# Side-chain changes in a nanobody against a Collinsella DUF559 protein

The surface covered by this nanobody spanned helices, strands and loops of a DUF559 domain-containing protein from Collinsella. It offered a helical patch of mixed hydrophobic and polar residues, strands with nonpolar side chains among charged ones, and a lysine-aspartate-glycine loop.

The target sequence, possibly one domain of the protein: MRQTEFGLDVASPLFTLLTLASSVSNERLIMCMYEMCDTFAVCKIAPQVKSALEQAYGGRWGDARSGWENVKDVSGNPTDLWKRPPLIELSELTEFVDKVRGLRGAKSFIRAAKCITGVAASPLEVQASMLFGLTRLRGGEGLSLTNNVEIRMTRSARLISGLDRRYADILLANKDGSRECLVECQGKAIHGSIESKISDSDRTTALQAMGYPVILMTYGQLADSDAFRVVMELIMSYLDVPLKDKTPRQQELERRLREEIFIDWAGM

The starting nanobody: QLQLVESGGGLVQAGGSMRLSCAASGSVDNYLMGWHRQAPGKQRELVAAILFLQENYDDSVKGRFTISRDNTKNTVYLQMNSLKVEDTAVYYCARVQLGPGRRTYWGQGTQVTVSS

The predicted pose of the binder on its target:
């Protein structure tokens, strides 16, 4: 619980999420919960604040001094996307789940918290995590997954990548974990995008050389349900899971989920 | 070396309840923890799994069984309600490390017998 020096209550991120549990859809609550537990934020900056920051810090505004780093587009212009430390640690979320029982909004809060799969770095990773991880009764695919997975490169993989690559965006698993597949989300971090894209290609080749099935996921492939279905056929083949056709109800539930998650994050 | 020790099994009447425990000698927090069962003459099958807060269940036990964990005690639980004779099996706890260096550790199992 947080208070100001003047005795005013300032809602902690956890109490903010609990308050939202009564007023937004559970899918939007999951998205907010991810963002607060994740290393990204979507935040518009007023032009006069932007000008002041440029004058005070130049190209370093929103980095080391604030703990926040603005993500630049391909032209080097600021975007609404930021990298920052999590506002909520995953352990704090877990502990709070045990404490909210009986409070207003607790049922909805707990239901959303059970959908969090780790720490993501972008809205695209969250959207993918929700489509992969939510149950089919909620419009997802019901896969087990973990975000931000450390992968220690073999010597051969290091020769390909030139780096000791440490993290993959998403690891998907079948229910017992006997099969797994990596998903790399294309579209995160635009700053230096040409150089980053070359490095991402070498990393993908290195992971494939280590024997990992790797899927590159773009926003277009995720947001288009037909394209997503094709990608899901490949993923399910790697996981040795039969991909059953969805019933009309399951198709409708996926459509509703997609309406919730494919929005302008800045307007949430 | 990681050890998993199941407890809480035994004989129970159909319709009854039972809670299994799996005490781990190491962390259960960032792993896919699972309960599997093997009835005589059958293959071992997944019953329930938990990864962080995400829970998955076999359709035959959905709504009746609940998996949970206590990270401070390095313990995973399986609460089994409305037990049926077909739930009779040896129940095994598993810890799966996903990703590089993947390994699955199994417990010794605990017998659950559901009588009519």
């Amino acid at each position: 619980m947080r208070q100001t020096e003047f005795g005013l209550d300032v809602a902690s991120p956890l109490f903010t999420l609990l308050t939202l549990a009564s007023s937004v859809s559970n899918e939007r609550l999951i998205m907010c919960m991810y963002e607060m537990c994740d290393t990204f934020a979507v935040c518009k900056i007023a032009p006069q604040v932007k000008s002041a920051l440029e004058q005070a810090y130049g190209g370093r505004w929103g980095d080391a001094r604030s703990g926040w780093e603005n993500v630049k587009d391909v032209s080097g212009n600021p975007t609404d996307l930021w990298k920052r430390p999590p506002l909520i640690e995953l352990s704090e979320l877990t502990e709070f789940v045990d404490k909210v029982r009986g409070l207003r909004g607790a049922k909805s809060f707990i239901r959303a918290a059970k959908c969090i799969t780790g720490v993501a770095a972008s809205p695209l990773e969250v959207q993918a995590s929700m489509l992969f991880g939510l149950t089919r009764l909620r419009g997802g695919e019901g896969l087990s997954l973990t975000n931000n997975v450390e992968i220690r490169m073999t010597r051969s993989a290091r020769l390909i990548s030139g780096l000791d690559r440490r993290y993959a965006d998403i690891l998907l698993a079948n229910k017992d974990g006997s099969r797994e597949c990596l998903v790399e989300c294309q579209g995160k971090a635009i700053h230096g995008s040409i150089e980053s894209k070359i490095s991402d290609s070498d990393r993908t080749t290195a992971l494939q050389a280590m024997g990992y099935p790797v899927i590159l996921m773009t926003y277009g492939q995720l947001a288009d349900s037909d394209a997503f279905r094709v990608v899901m056929e490949l993923i399910m083949s790697y996981l040795d899971v039969p991909l059953k056709d969805k019933t009309p109800r399951q198709q409708e539930l996926e459509r509703r989920l997609r309406e919730e998650i494919f929005i302008d994050w800045a307007g949430m | 070396q990681l050890q998993l020790v199941e407890s809480g099994g035994g004989l129970v009447q159909a319709g009854g309840s039972m809670r299994l425990s799996c005490a781990a000698s190491g962390s259960v927090d960032n792993y896919l923890m699972g309960w599997h069962r093997q009835a005589p003459g059958k293959q071992r099958e997944l019953v329930a799994a938990i990864l962080f807060l995400q829970e998955n269940y076999d359709d035959s036990v959905k709504g009746r069984f609940t998996i949970s964990r206590d990270n401070t005690k390095n313990t995973v639980y399986l609460q089994m309600n409305s037990l049926k004779v077909e739930d009779t099996a040896v129940y095994y706890c598993a810890r799966v490390q996903l990703g590089p260096g993947r390994r699955t550790y199994w417990g010794q199992g605990t017998q659950v017998t559901v009588s009519s």

All structures and binding outcomes here were predicted by computation, and none came from an assay. Residues are numbered sequentially along each chain, not by an antibody scheme. Each design was built from and compared with the working design, the best-ranked sequence up to that point.

## Arg102→Ser

Serine in place of Arg102, in the nanobody's third binding loop (CDR3), was predicted to weaken binding greatly. The arginine had hydrogen-bonded to the backbone of target Gly177 and Ser178 and rested against Glu180. The variant could not be placed reliably on the target, plausibly because serine was too short to reach those partners.

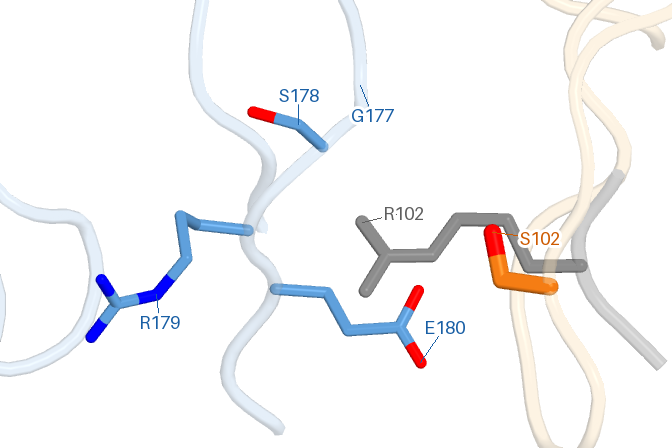
Arg102→Ser near target Gly177, Ser178 and Glu180, with the old side chain gray, the new one orange and target residues blue. Throughout, dashed lines are the polar contacts of just the one model drawn; the description keeps to bonds found in a majority of the models.

## Val96→Ile

Isoleucine at CDR3 position 96 ranked far lower than the starting valine. Val96 had sat against Gly177 in the target loop, and with one more carbon the model found no dependable binding arrangement. A larger side chain branched close to the backbone may have fitted poorly there, though the contacts did not explain so large an effect.

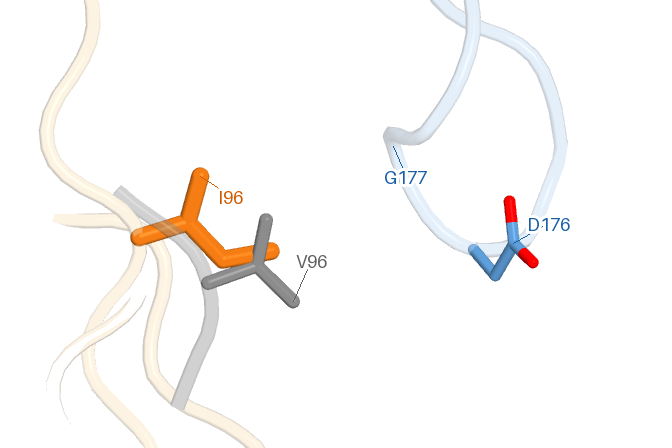
Val96→Ile beside target Asp176 and Gly177.

## Phe52→Trp/Leu98→Pro

Tryptophan at CDR2 position 52 with proline at CDR3 position 98 made a much poorer predicted binder. Phe52 had lain against target Leu90 and Ile116, and Leu98 against target Leu171, Ala173 and Gly177. No credible complex emerged. Tryptophan brought a wider rigid ring and proline restricted the loop backbone, so either could have been responsible.

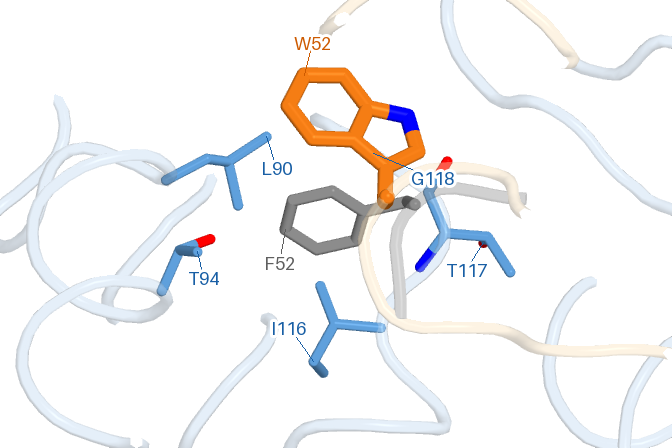
Phe52→Trp with target Leu90, Thr94 and Ile116.

## Leu53→Glu/Pro100→Val

The calculation strongly disfavored glutamate at CDR2 position 53 combined with valine at CDR3 position 100. Leu53 had contacted Ala113 and Lys114 on a target helix, while Pro100 had met target Ile151 and Tyr212. The variant's placement was uncertain. Burying a charge or loosening the loop might each have been costly, but the pair did not separate these effects.

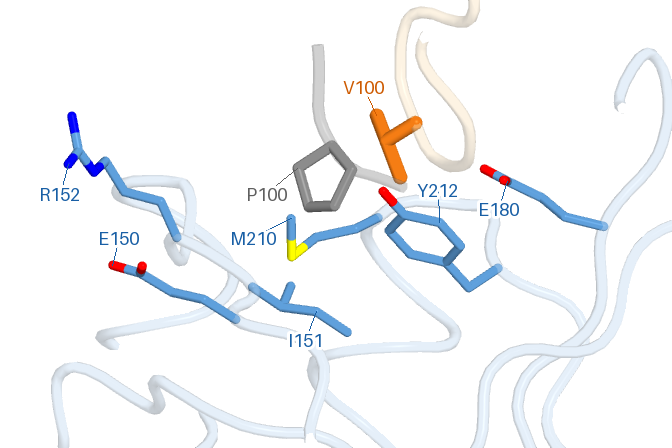
Pro100→Val, laid onto the earlier design's pose, near target Ile151 and Tyr212.

## Asp29→Glu

Lengthening Asp29 in CDR1 to glutamate was predicted to strengthen binding, and this became the working design. The aspartate had made no consistent contact, whereas the glutamate just grazed target Ser91, probably helped by its extra methylene. Elsewhere, nanobody Arg102 stopped resting against target Glu180. These small shifts did not clearly account for the gain.

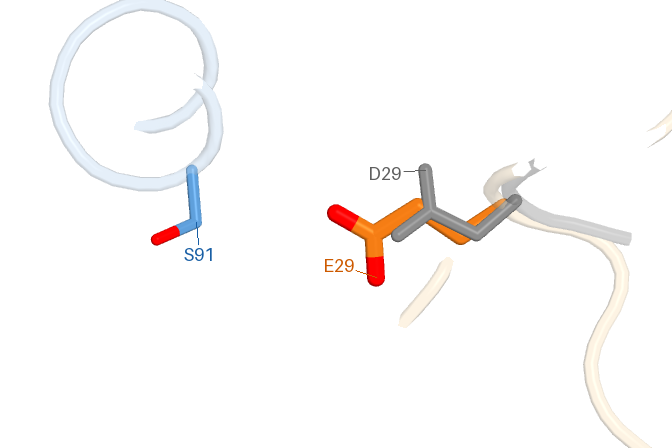
Asp29→Glu and target Ser91.

## Leu98→Asn/Gly99→Asn

A design with asparagine at both CDR3 positions 98 and 99 ranked far lower. In the working design, Leu98 had covered target Leu171, Ala173 and Gly177, and the Gly99 backbone had hydrogen-bonded to target Glu180 and Tyr212. The variant had no well-defined bound position. A polar amide may have suited the nonpolar patch poorly, or replacing glycine may have reshaped the loop.

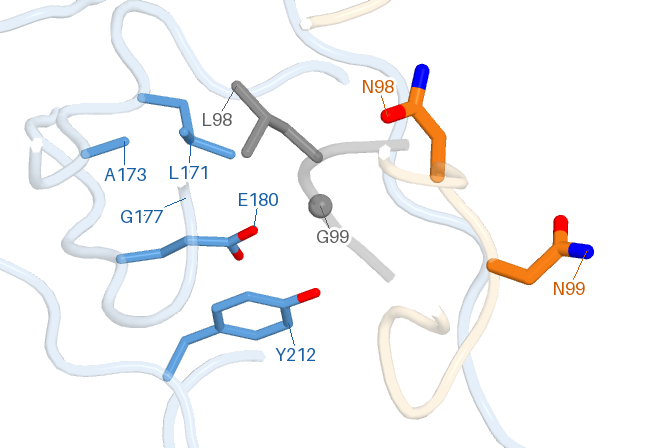
Leu98→Asn/Gly99→Asn, laid onto the earlier design's pose, with target Leu171, Ala173, Glu180 and Tyr212.

## Phe52→Asn

Asparagine at CDR2 position 52 gave a poorer predicted binder. The phenyl ring's contacts with target Leu90 and Ile116 gave way to a faint touch on Thr117. Nanobody Arg102 gained a salt bridge to target Glu180, which evidently did not compensate. Asparagine seemed too short either to fill the ring's place or to form useful hydrogen bonds instead.

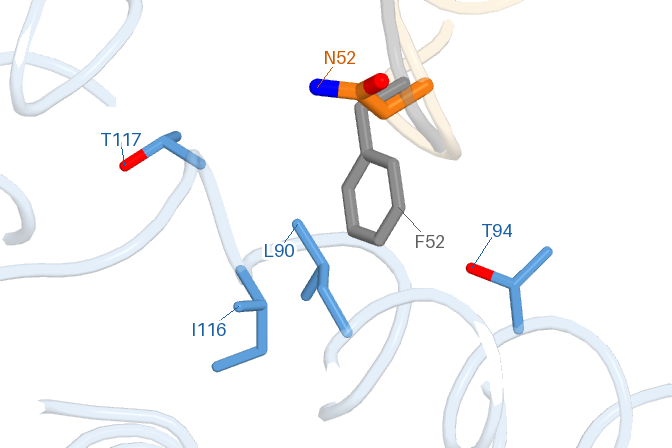
Phe52→Asn near target Leu90, Ile116 and Thr117.

## Gly99→His

Histidine in place of CDR3 Gly99 was heavily disfavored. The glycine backbone had bonded to target Glu180 and Tyr212, and the new design yielded no trustworthy complex. Glycine can adopt backbone angles and fit spaces that other residues cannot, but one substitution could not show that it was required. The narrower inference was that a rigid ring near the backbone did not suit this loop.

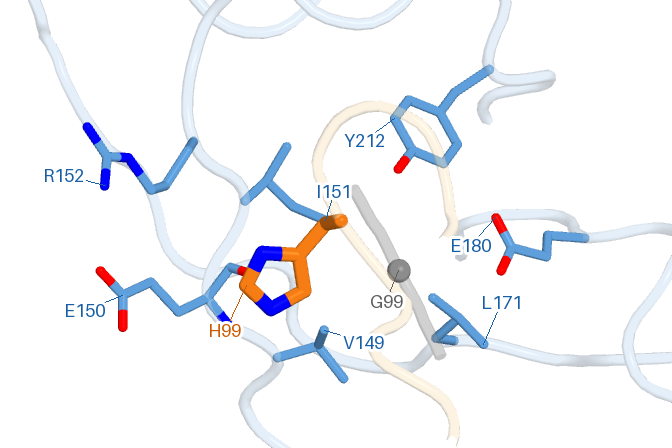
Gly99→His among target Glu150, Arg152, Glu180 and Tyr212.

## Leu53→Gln

Changing CDR2 Leu53 to glutamine was predicted to weaken binding sharply. Leucine had nestled against target Ala113 and Lys114, and without it the nanobody could not be positioned with confidence. Glutamine is similar in size but polar, which suggested that this spot favored hydrocarbon. Even a lysine can offer such a surface along its carbon chain.

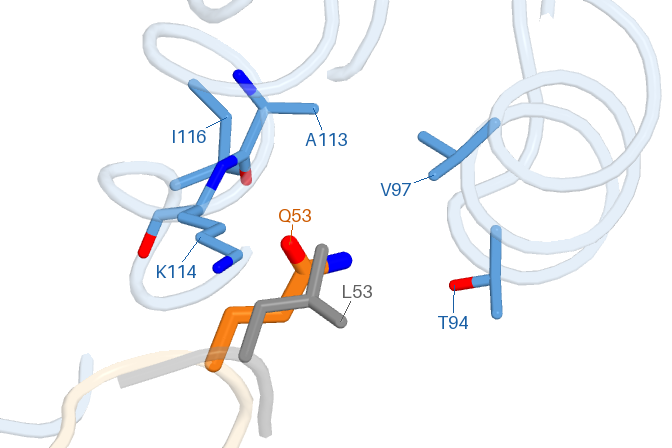
Leu53→Gln beside target Val97, Ala113 and Lys114.

## Val96→Lys/Gly99→Arg

Lysine at 96 with arginine at 99, both in CDR3, ranked higher, and the pair joined Glu29 in the working design. Val96 had only brushed target Asp176 and Gly177. Lys96 lay against Gly177, hydrogen-bonded to its backbone and formed a salt bridge with target Glu180. Arg99 kept the backbone bond to Glu180 but not to Tyr212, and its positive charge came close to that of target Arg152.

Nanobody Pro100 also gained contact with target Leu171, while in CDR2, Gln54 lost its contacts with target Thr117 and Leu145, and Asn56 its bond to target Ser144. The lysine's new interactions offered a plausible reason for the gain, but neither change was tried alone. Both positions could evidently hold long, flexible side chains, at least together.

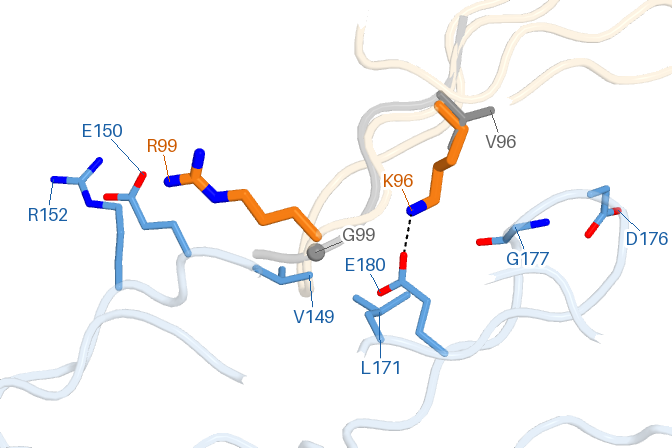
Val96→Lys/Gly99→Arg with target Glu150, Arg152, Gly177 and Glu180.

## Leu53→Ser

With serine at CDR2 position 53, the nanobody was a far poorer predicted binder. Leucine had still been seated on target Ala113 and Lys114, and the variant settled into no reliable arrangement. Since a small polar residue fared as badly as the larger glutamine, lost hydrophobic contact seemed a likelier cause than crowding.

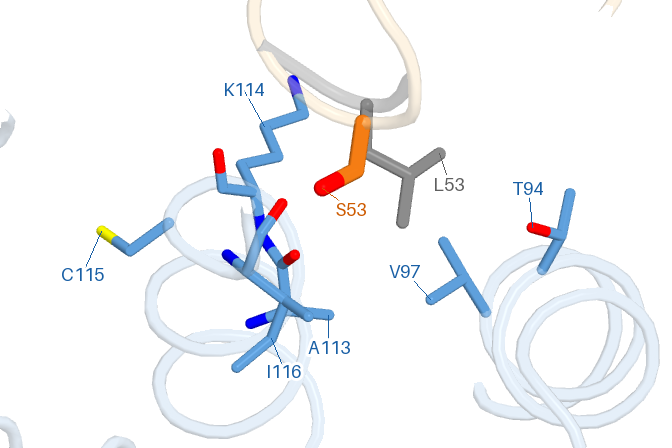
Leu53→Ser, laid onto the earlier design's pose, near target Ala113 and Lys114.

## Leu32→Trp

Replacing CDR1 Leu32 with tryptophan put the design far below the working one. The leucine had leaned on Asp176 in the target loop, and no convincing complex was obtained with tryptophan. The bulky indole may have crowded that loop, which also met Leu46 of the nanobody framework.

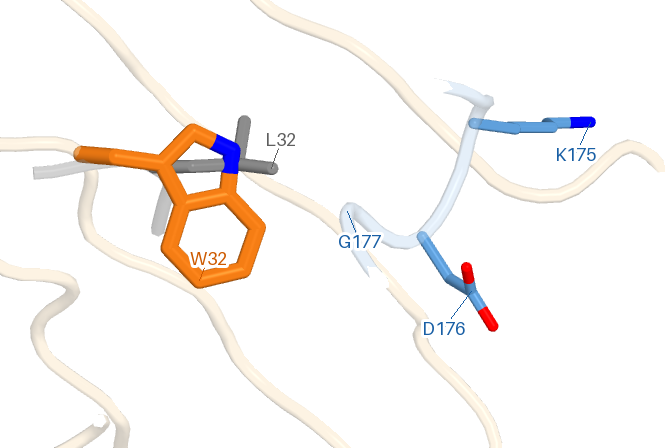
Leu32→Trp beside target Lys175, Asp176 and Gly177.

## Phe52→Lys/Lys96→Val

Lysine at CDR2 position 52, together with a return to valine at CDR3 position 96, was strongly disfavored. The changes removed both the ring that met target Leu90 and Ile116 and the amine that bonded to target Gly177 and Glu180. The binding geometry became uncertain, perhaps because separate parts of the interface were disturbed at once.

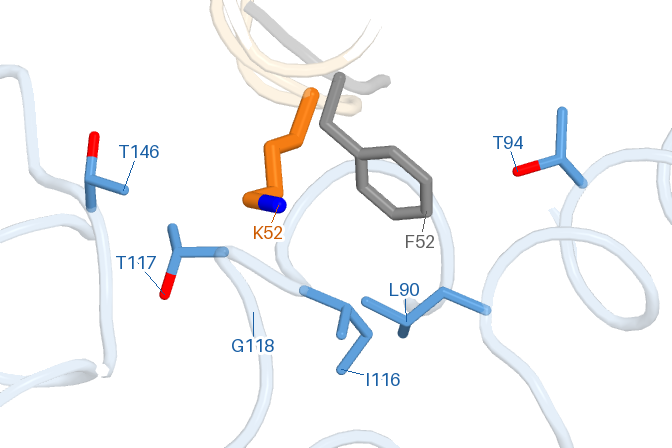
Phe52→Lys near target Leu90, Thr94 and Ile116.

## Phe52→Lys/Leu53→Gln

Pairing lysine at 52 with glutamine at 53 was predicted to weaken binding severely. These CDR2 neighbors had together covered target Leu90, Ile116, Ala113 and Lys114, and their replacements gave no dependable fit. Leu53→Gln had already caused a large drop alone, so this design said little about lysine itself.

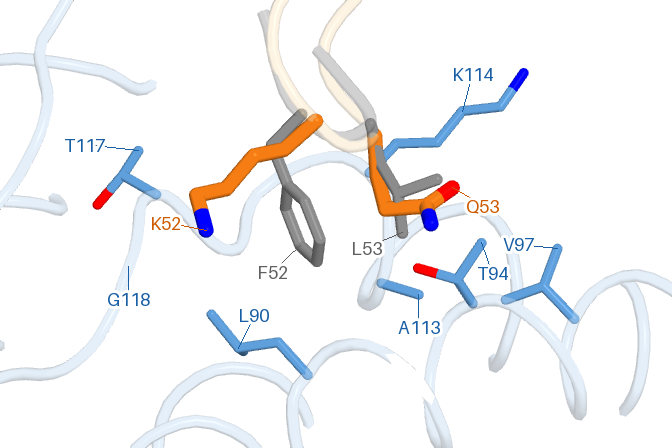
Phe52→Lys/Leu53→Gln, laid onto the earlier design's pose, with target Leu90, Ala113 and Lys114.

## Leu98→Phe/Arg103→Lys

Phenylalanine at 98 and lysine at 103, both in CDR3, produced a much poorer predicted binder. Leu98 had fitted against target Leu171 and Ala173, while Arg103 had no lasting target contact. The variant's bound position was unresolved. A misfit of the flat aromatic ring was the simpler explanation, although an indirect effect from position 103 could not be excluded.

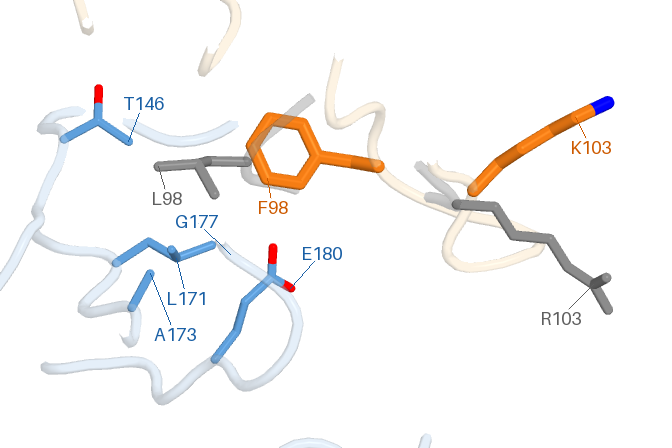
Leu98→Phe/Arg103→Lys, laid onto the earlier design's pose, with target Thr146, Leu171 and Ala173.

## Phe52→Arg

Arginine at CDR2 position 52 was favored by the calculation and was carried forward. Phenylalanine had offered only nonpolar contact with target Leu90 and Ile116. Arginine stayed against Ile116 and added hydrogen bonds to target Thr94 and the backbone of Ala113 and Ile116. Its long stem apparently stood in for part of the ring, while its guanidinium group reached polar atoms that asparagine had not. The gain came despite nanobody Glu55 losing its salt bridge to target Lys114, and Leu98 its contact with target Leu171.

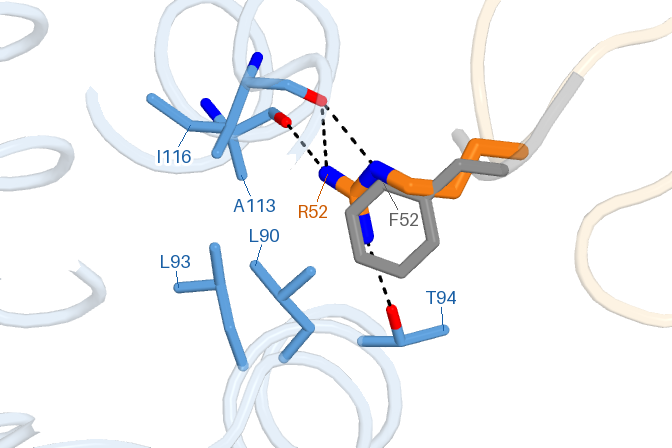
Phe52→Arg among target Leu90, Thr94, Ala113 and Ile116.

## Asp29→Glu/Phe52→Arg/Val96→Lys/Gly99→Arg

The best design overall carried these four changes and ranked far higher than the start. Its interface was predicted with moderate confidence.

Its sequence: QLQLVESGGGLVQAGGSMRLSCAASGSVENYLMGWHRQAPGKQRELVAAILRLQENYDDSVKGRFTISRDNTKNTVYLQMNSLKVEDTAVYYCARKQLRPGRRTYWGQGTQVTVSS

In this model, nanobody Arg99 lay along target Val149 and Glu150, forming a salt bridge with Glu150 and a hydrogen bond to that residue's backbone. Nanobody Arg102 no longer showed its original bonds and sat near the like charge of target Arg152, a reminder that an unchanged residue's role can shift as its neighbors change.

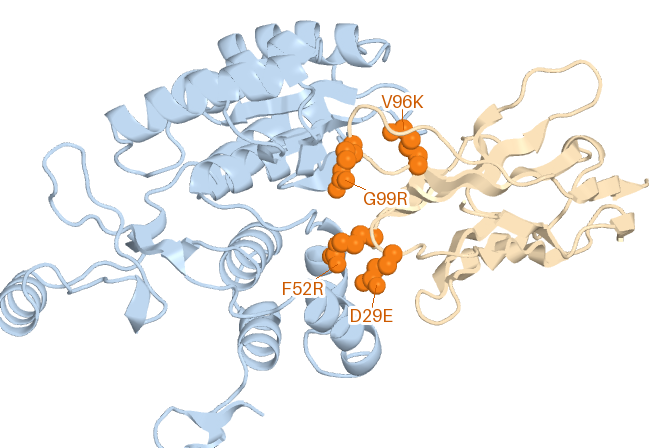
The whole final complex, with the target pale blue, the nanobody pale orange and the side chains that differ from the start as orange spheres.

## What the predictions favored for this target

Against the target's helical patch, the predictions favored a hydrophobic leucine at nanobody position 53 and, at 52, an arginine able both to lie on target Ile116 and to donate hydrogen bonds. In CDR3 they favored the long, positive pair Lys96 and Arg99, facing target Glu180 and Glu150 respectively.

Nonpolar residues carried much of the remaining interface. Nanobody Leu98 met target Thr146 and Ala173, and Pro100 met target Ile151, Leu171, Leu182 and Tyr212, though neither was changed alone. Nanobody Leu32 and Leu46 rested on the target loop at Asp176.

The calculations argued against polar residues at 53, a short amide at 52, tryptophan at 32, isoleucine at 96, histidine at 99 and, at least in the starting design, serine at 102. Overall, they favored keeping the leucine and proline contacts while flexible charged side chains reached the polar groups around them.